# A nanobody against GemA, one variant at a time

The target is the GemA protein from Alphaproteobacteria, possibly just one domain of it: MSQSIKAIHVCRRQVVGLEDEAVWRDFLENVSGSRSVKEMSERQREEVIAELRKRGAKAARPFRKSDKPHVRKVFAIWGDMCREGIPDKANRDGLRAFVARVTRRDDRPDGVGDPEWLDPADARMVTEALKSWRGREMAKRKAG

The starting nanobody, numbered sequentially rather than by an antibody scheme, is: EVQLVESGGGLVQAGGSLRLSCVASGIDYDLDIMAWYRQPPGNERDWVATIVRSGTIYADSVKGRFTVSRDNAKNTLYLQMNSLEPEDTATYYCWDIVDLIWGQGTLVTVSS

The two are predicted to dock like this:
Amino acid sequence: MSQSIKAIHVCRRQVVGLEDEAVWRDFLENVSGSRSVKEMSERQREEVIAELRKRGAKAARPFRKSDKPHVRKVFAIWGDMCREGIPDKANRDGLRAFVARVTRRDDRPDGVGDPEWLDPADARMVTEALKSWRGREMAKRKAG
Amino acid sequence: EVQLVESGGGLVQAGGSLRLSCVASGIDYDLDIMAWYRQPPGNERDWVATIVRSGTIYADSVKGRFTVSRDNAKNTLYLQMNSLEPEDTATYYCWDIVDLIWGQGTLVTVSS
């Protein structure tokens, strides 16, 4: 994937109001004349990045995903739940607090302090806990 | 409106057994993410076990002696305690990890 394509996706996430795909495509067309980042020239992509920065994007750096599949799964489920409006703190600090609560043991009474430090067994436990939380919310919405 | 009520505590001789219950009311979901804690007299709460859908993890001090089980039809979490020791004397609490709800506790006293 082109570095400029990655940069555009990073910047999109930093700008409020571009989450909806139709709004995003209109933005791309208005700025560059194209609705597809993949079909843009590098000059067009630079124009898109520049406009995203004007609207509040800070840096066009690719976000690094964890190298650990079990950690990536935790973040994926959390991300889905955040998009569904489930956690009050829809950020990494909210996830850290939940991870810590689920992973408390004798030898670590404060739990695991960040999702990146989860081993596979603890990550499975956190994944099950997140799915349970999500299911509780779906049940509440269905009943109401 | 969600409430957790522990019961089944009491006085038991060392080597004996006891089964604690934690009944959840005001819920429309399974008890698939819960914990048991205990508070010995004059001490802080200690972790006993965490139950998730795929299994249960126990504190080293209770492994092989304590077993957690569920009856979802009754909204009840159980703690079966075998081979009890005086060191197991504590008030036992169930805890809802998602909603952050504690029960009021049930006292277990193990006499020597």
């Amino acid at each position: 994937m082109s570095q400029s394509i990655k940069a555009i996706h990073v910047c999109r996430r930093q700008v409020v109001g571009l989450e909806d795909e139709a709004v995003w495509r209109d933005f791309l067309e208005n700025v560059s004349g194209s609705r597809s980042v993949k079909e843009m020239s590098e000059r067009q992509r630079e124009e898109v990045i520049a406009e995203l920065r004007k609207r509040g994007a800070k840096a066009a750096r690719p976000f690094r995903k964890s190298d650990k599949p079990h950690v990536r799964k935790v973040f994926a489920i959390w991300g889905d739940m955040c998009r569904e409006g489930i956690p009050d703190k829809a950020n990494r600090d909210g996830l850290r607090a939940f991870v810590a609560r689920v992973t408390r043991r004798d030898d670590r009474p404060d739990g695991v302090g960040d999702p990146e430090w989860l081993d596979p067994a603890d990550a499975r436990m956190v994944t099950e806990a997140l799915k349970s939380w999500r299911g509780r919310e779906m049940a509440k919405r269905k009943a109401g | 409106e969600v409430q957790l009520v522990e019961s089944g505590g009491g006085l038991v001789q060392a080597g004996g057994s006891l089964r604690l219950s934690c009944v959840a009311s005001g819920i429309d979901y399974d008890l698939d993410i819960m914990a048991w804690y205990r508070q010995p007299p004059g001490n802080e709460r200690d972790w006993v076990a965490t139950i998730v859908r795929s299994g249960t993890i126990y504190a080293d001090s209770v492994k092989g002696r304590f077993t957690v089980s569920r009856d979802n039809a009754k909204n009840t979490l159980y703690l079966q305690m075998n081979s009890l020791e005086p060191e197991d004397t504590a008030t036992y609490y169930c805890w809802d990890i998602v909603d952050l709800i504690w029960g009021q506790g049930t006292l277990v006293t193990v006499s020597s």

Every structure and outcome here is a computer prediction, with nothing measured in the lab.

## CDR3 and CDR1 near the target's S132 and R136

The first variant is D99→P, in the binder's CDR3, where the aspartate forms a salt bridge with the target's R136. The substitution is predicted to weaken binding greatly, and the starting design remains the baseline. No reliable bound structure emerges. Proline removes the negative charge and also constrains the backbone, so the lost bridge, a distorted loop or both could be responsible.

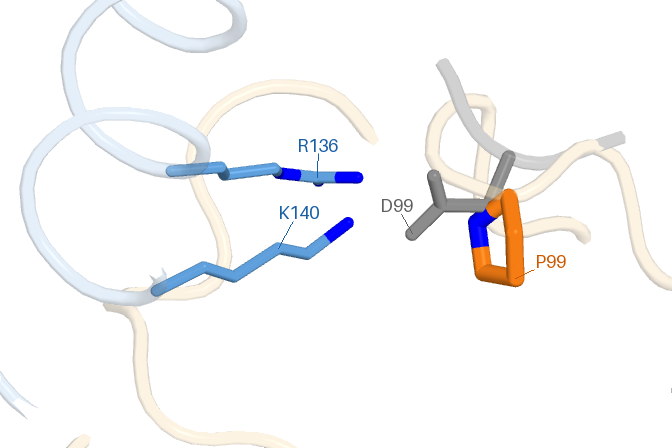
D99→P, overlaid on the earlier design's pose, with the old side chain in gray, the new one in orange and the target's R136 and K140 in blue. Here and below, any dashes link polar atoms that lie close in one sampled model; the text counts only contacts that most of the models share.

Next door, V98→I changes a binder valine that rests against the target's W133 and R136. This is expected to help, and the variant becomes the baseline. Isoleucine keeps both contacts and also reaches the target's S132. It has valine's branched shape with one more carbon, which probably fills a little spare room against the helix.

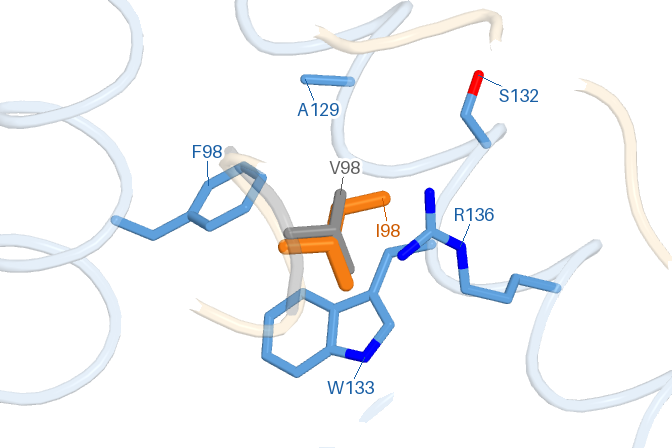
V98→I among the target's F98, A129, S132, W133 and R136.

In the binder's CDR1, L31→Y replaces a leucine that has no consistent contact with the target. Predicted binding diminishes sharply, so the leucine stays. The variant cannot be placed on the target with any certainty, and the contacts offer no explanation.

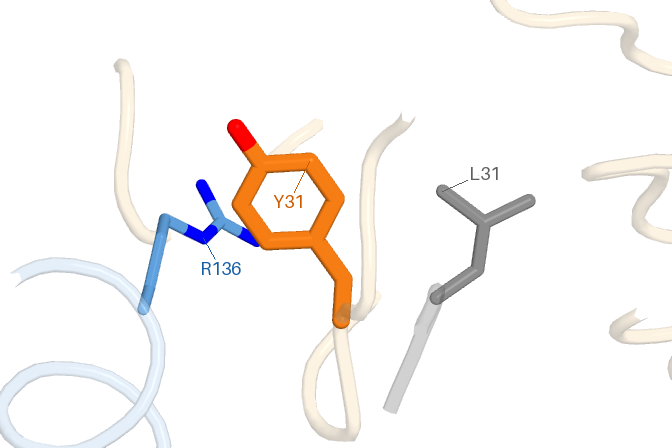
L31→Y, superimposed on the earlier design's pose, near the target's R136.

D32→N alters the neighbouring binder aspartate, which hydrogen-bonds to the target's S132. It is expected to hurt badly and is not kept. The binding arrangement becomes uncertain even though asparagine is nearly the same size and can also form hydrogen bonds. The charge may be what matters: a carboxylate is a stronger acceptor than an amide, and this face of the target is rich in basic residues.

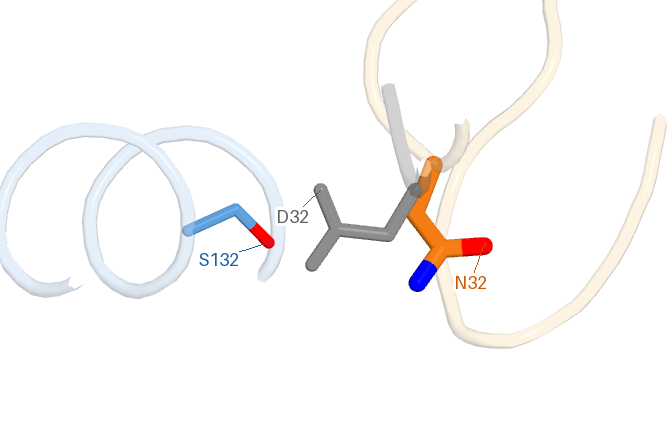
D32→N beside the target's S132.

## Around the target's R101, D106 and S132

The binder's W95, in CDR3, lies against the target's R101, and W95→Y gives it a smaller aromatic ring. The variant is predicted to weaken binding, leaving the baseline as it was. Tyrosine only grazes R101. Arginine often lies flat on aromatic rings, and tryptophan's broader surface probably provides a platform that tyrosine cannot match here.

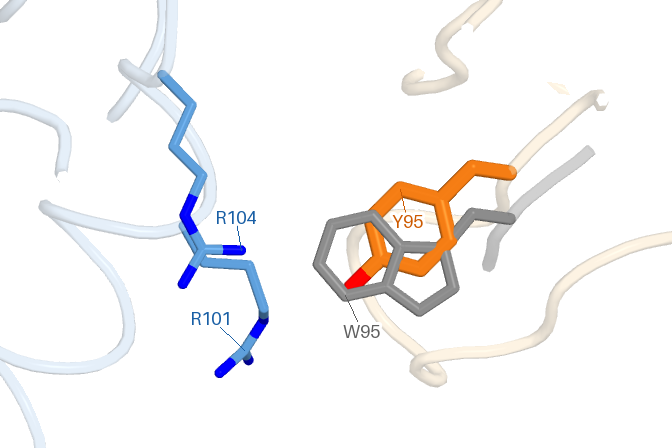
W95→Y with the target's R101 and R104.

A59→H, in the binder's CDR2, replaces an alanine that just brushes D106 in a loop of the target. A large loss of binding is predicted, and alanine is retained. With no dependable complex to inspect, the reason is a guess, but there may be too little room beside that loop for a ring.

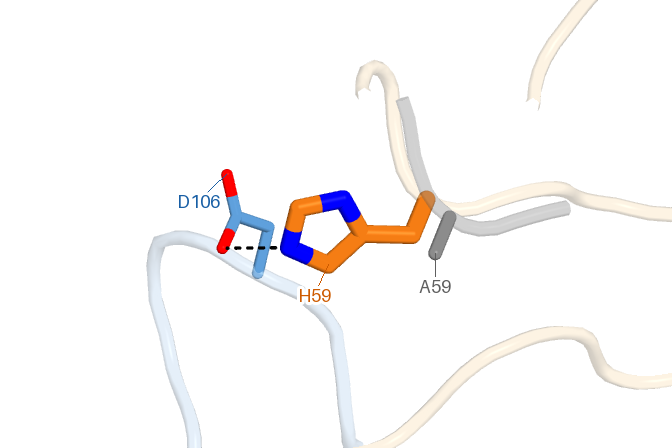
A59→H next to the target's D106.

I98→Y returns to the binder isoleucine nestled against the target's S132, W133 and R136. This substitution is expected to hurt severely, so I98 stays. The variant finds no convincing placement on the target. Taken with V98→I, the result suggests a space of limited size, which accepts one extra carbon but not a long, rigid ring tipped with a hydroxyl.

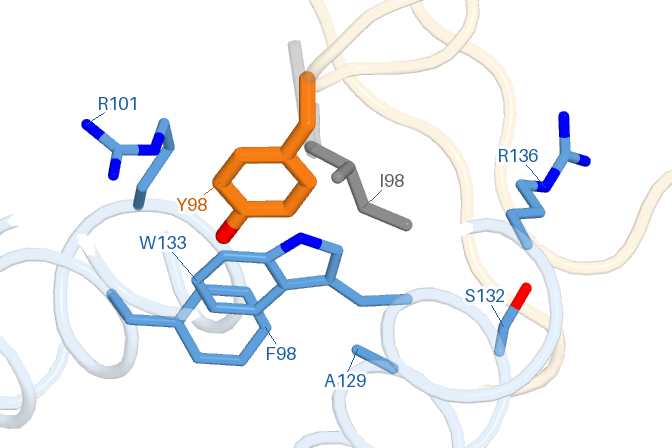
I98→Y surrounded by the target's F98, R101, A129, S132, W133 and R136.

With L100→F, a CDR3 leucine that leans on the target's R101 becomes aromatic. Binding is predicted to diminish greatly, and the baseline is unchanged. No trustworthy bound structure results. Although aromatic rings can pair well with arginine, they need the right space and angle, which this binder position may not offer.

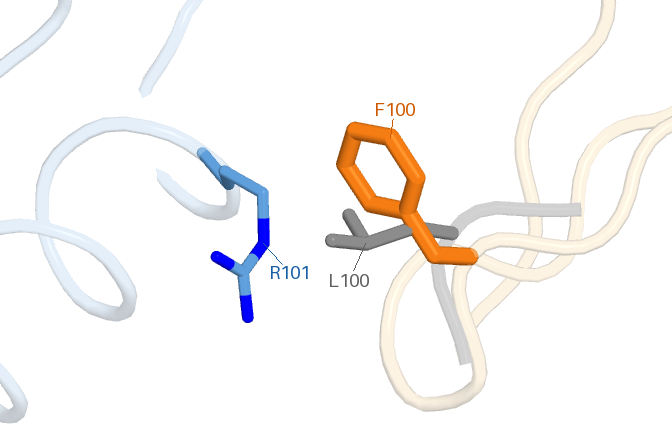
L100→F alongside the target's R101.

The binder's I97 meets the target's R101 in two ways, through side-chain packing and a backbone hydrogen bond. I97→V shortens it by one carbon. This is expected to hurt, and isoleucine is kept. Valine preserves both interactions and even touches the target's V102, so the contacts do not account for the loss. The smaller side chain may simply bury less nonpolar surface.

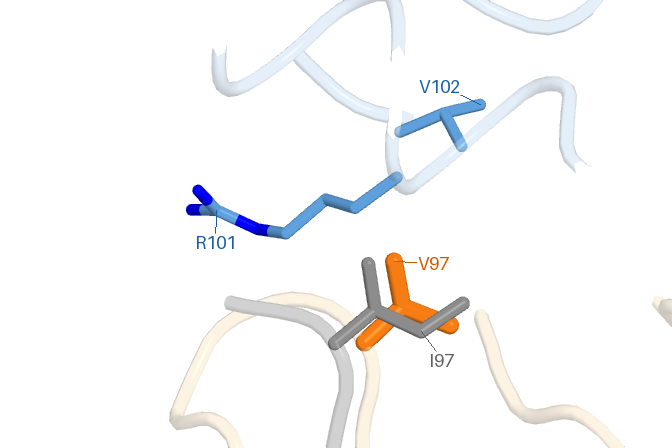
I97→V against the target's R101 and V102.

I33→L rearranges a CDR1 side chain that sits on the target's A129 and S132. The variant is predicted to weaken binding drastically and is dropped. Its position on the target is no longer well defined. Leucine and isoleucine have the same atoms but branch at different carbons, so the fit against these small target residues seems to depend on shape as well as hydrophobicity.

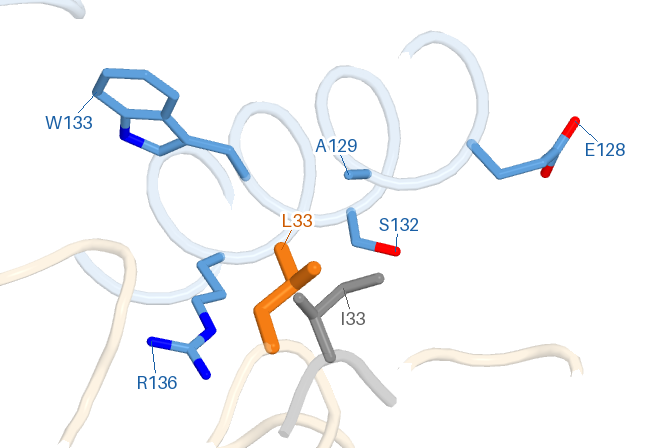
I33→L facing the target's E128, A129, S132, W133 and R136.

L100→E puts an acid in place of the binder leucine that lies along the target's R101. It is predicted to boost binding and joins I98 in the baseline. Glutamate still packs against R101 and now forms a salt bridge with it too. The likely advantage is that one flexible side chain serves both parts of the arginine: its methylene groups can meet the stem while its carboxylate meets the charged tip.

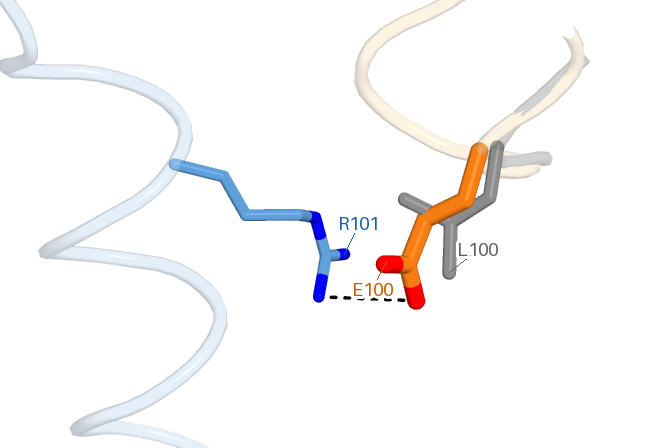
L100→E and the target's R101.

## CDR2 at the target's E128, and CDR3 at its R101

R53→S trims a CDR2 arginine that makes only glancing contact with the target's E128 and S132. Weaker binding is predicted, so the arginine remains. The serine variant makes a backbone hydrogen bond to E128, which is apparently not enough to compensate. Even without close packing, a positive charge near that glutamate may be useful, because electrostatic attraction acts over a distance.

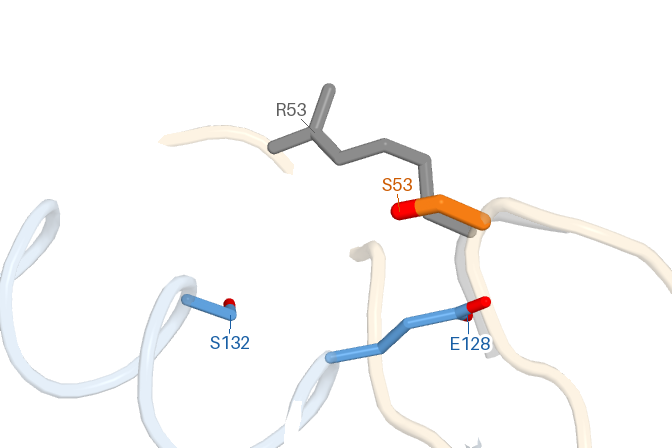
R53→S near the target's E128 and S132.

G55→L adds a side chain at a CDR2 position that has no regular contact with the target. The substitution is predicted to strengthen binding and is carried into the baseline. Leucine settles against the target's R124, M125 and E128, probably covering the methionine and the carbon stems of the two charged residues.

Its neighbours adjust as well. The binder's V52 gains packing with the target's E128 and A129, and the binder's R53 with E128, while the binder's S54 loses its backbone and side-chain hydrogen bonds to E128. Broader packing appears to outweigh the lost polar contacts.

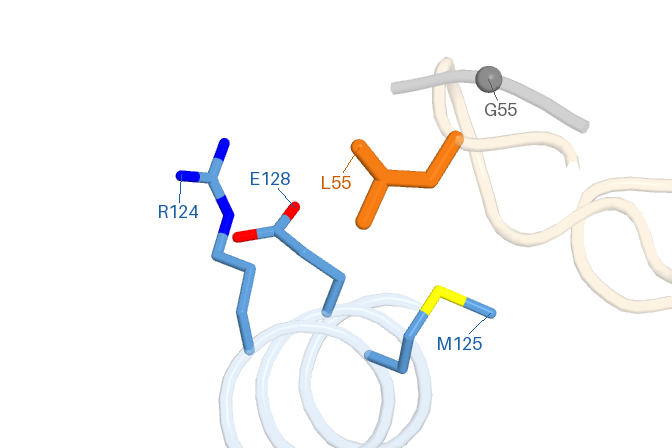
G55→L with the target's R124, M125 and E128.

Back in CDR3, I97→T changes the isoleucine that packs against the target's R101 and hydrogen-bonds to it through the backbone. A steep drop in binding is predicted, and the baseline keeps I97. Both interactions survive with threonine, so the contacts alone again miss the difference. Threonine resembles valine with a hydroxyl in place of one methyl. Its larger penalty suggests that this site disfavors polarity as well as lost bulk.

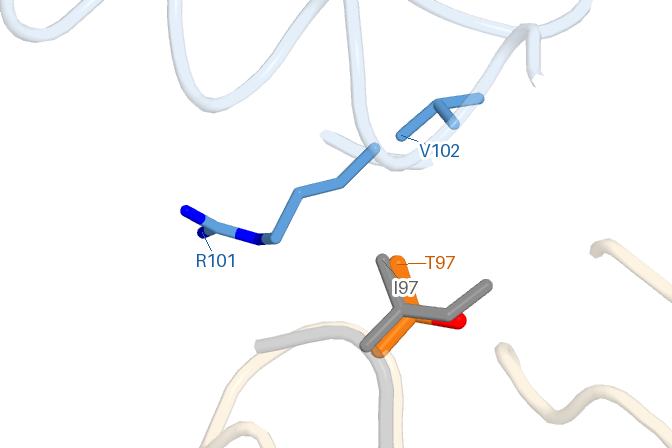
I97→T beside the target's R101 and V102.

In the current baseline, the binder's R53 lies against the target's E128 and S132 and forms a salt bridge with E128. R53→L makes it nonpolar. This is expected to hurt considerably and is not adopted. Leucine still touches E128, but the bridge and the S132 contact disappear, and a new contact between the binder's W47 and the target's R104 does not make up for them. Serine and leucine both fall short, which points to arginine's charge and reach as the useful features.

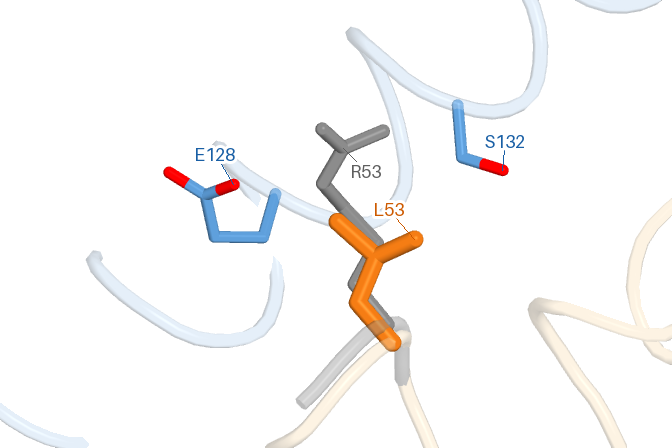
R53→L by the target's E128 and S132.

## The target's R105–D106 loop and other contact sites

I57→V + A59→D changes two CDR2 residues together. The binder's I57 rests on the target's M125, and its A59 now rests on the target's D106. The pair is predicted to diminish binding, and neither substitution is kept. Valine holds on to M125 and adds contact with the target's R105, while the new aspartate presses against D106, bringing two negative charges together. Repulsion is a plausible cause, as is crowding, given the histidine result at position 59. Neither substitution is tested alone, however, so the blame cannot be assigned.

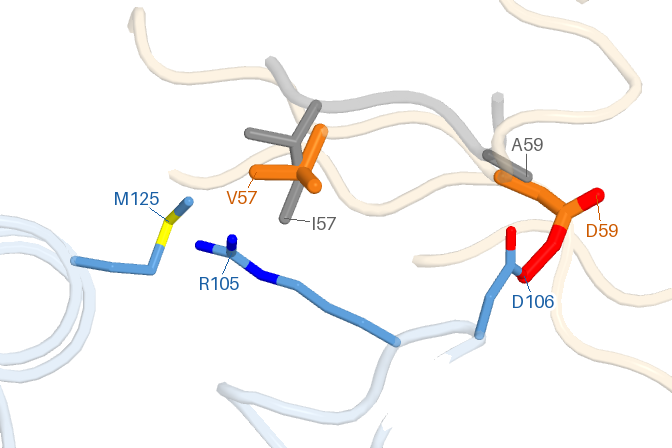
I57→V + A59→D with the target's R105, D106 and M125.

I97→Y places a large ring where the binder's isoleucine has its packing and backbone hydrogen bond with the target's R101. Predicted binding weakens markedly, so the baseline stands. No credible complex is obtained, perhaps because the ring does not fit. Smaller, more polar and larger replacements have now all fared worse, suggesting a site closely matched to isoleucine.

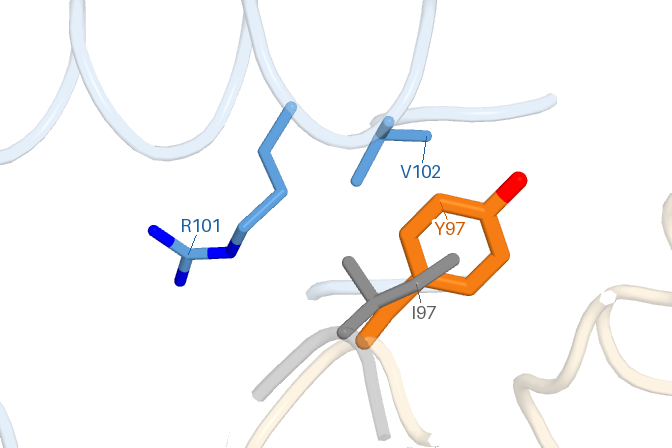
I97→Y near the target's R101 and V102.

L31→Y + I57→R pairs substitutions in CDR1 and CDR2. The binder's L31 still has no lasting target contact, and its I57 sits on the target's M125. Together they are predicted to strengthen binding, and both enter the baseline. R57 keeps the M125 contact and forms a salt bridge with the target's D122, although it also approaches the positive charge of the target's R105. Y31 only skims the target's R136. Elsewhere, the binder's D28 gains contact with the target's A143, and the binder's I98 registers its contact with S132 again.

The new salt bridge is a tempting explanation, especially since L31→Y alone was expected to hurt badly. That was on an earlier baseline, though, and I57→R is never tested alone, so the gain belongs to the pair.

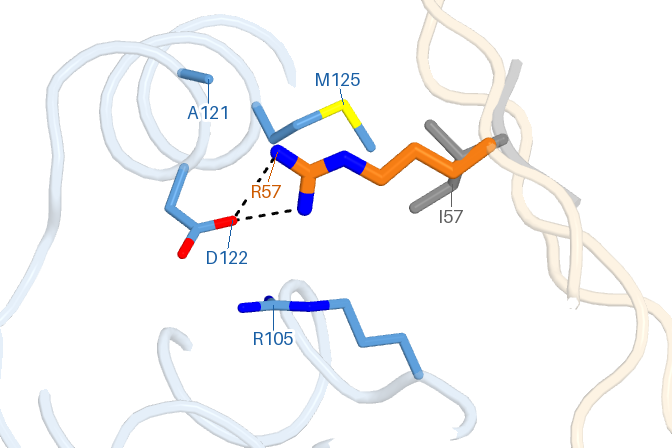
The I57→R substitution with the target's R105, A121, D122 and M125.

## The whole interface

The best design overall carries L31→Y + G55→L + I57→R + V98→I + L100→E. Its interface is modelled with confidence, and it is predicted to bind far more strongly than the starting nanobody.

Its sequence is: EVQLVESGGGLVQAGGSLRLSCVASGIDYDYDIMAWYRQPPGNERDWVATIVRSLTRYADSVKGRFTVSRDNAKNTLYLQMNSLEPEDTATYYCWDIIDEIWGQGTLVTVSS

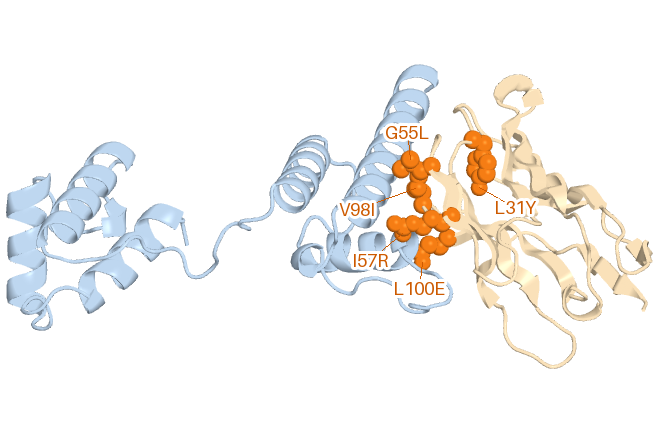
The final complex, with the target in pale blue, the binder in pale orange and the side chains that differ from the start as orange spheres.

The predictions favor a binder that meets the target's arginines with both packing and opposite charge. At the target's R101, that means the broad ring of W95, an isoleucine at 97 and an acid at 100. At the target's R136, the binder's D96 and D99 supply salt bridges while Y29 and I98 pack, although positions 29 and 96 are never varied. Near the target's A129, S132 and W133, the preference is for isoleucine at binder positions 33 and 98, with the charged D32 hydrogen-bonding to S132.

Around the target's M125 and E128, the predictions favor leucine at binder position 55 and arginine at 53. An arginine at 57 can reach the target's D122, though it is supported only in combination with Y31. Beside the target's D106, a small alanine at 59 looks safest.

The predictions argue against large rings at binder positions 59, 97, 98 and 100, a smaller ring at 95, proline at 99, a shorter or polar side chain at 97, and removing the charge at 32 or 53. An added acid next to the target's D106 is also suspect. Even conservative swaps deserve caution here, since moving one branch or removing one carbon can be enough to lower predicted binding.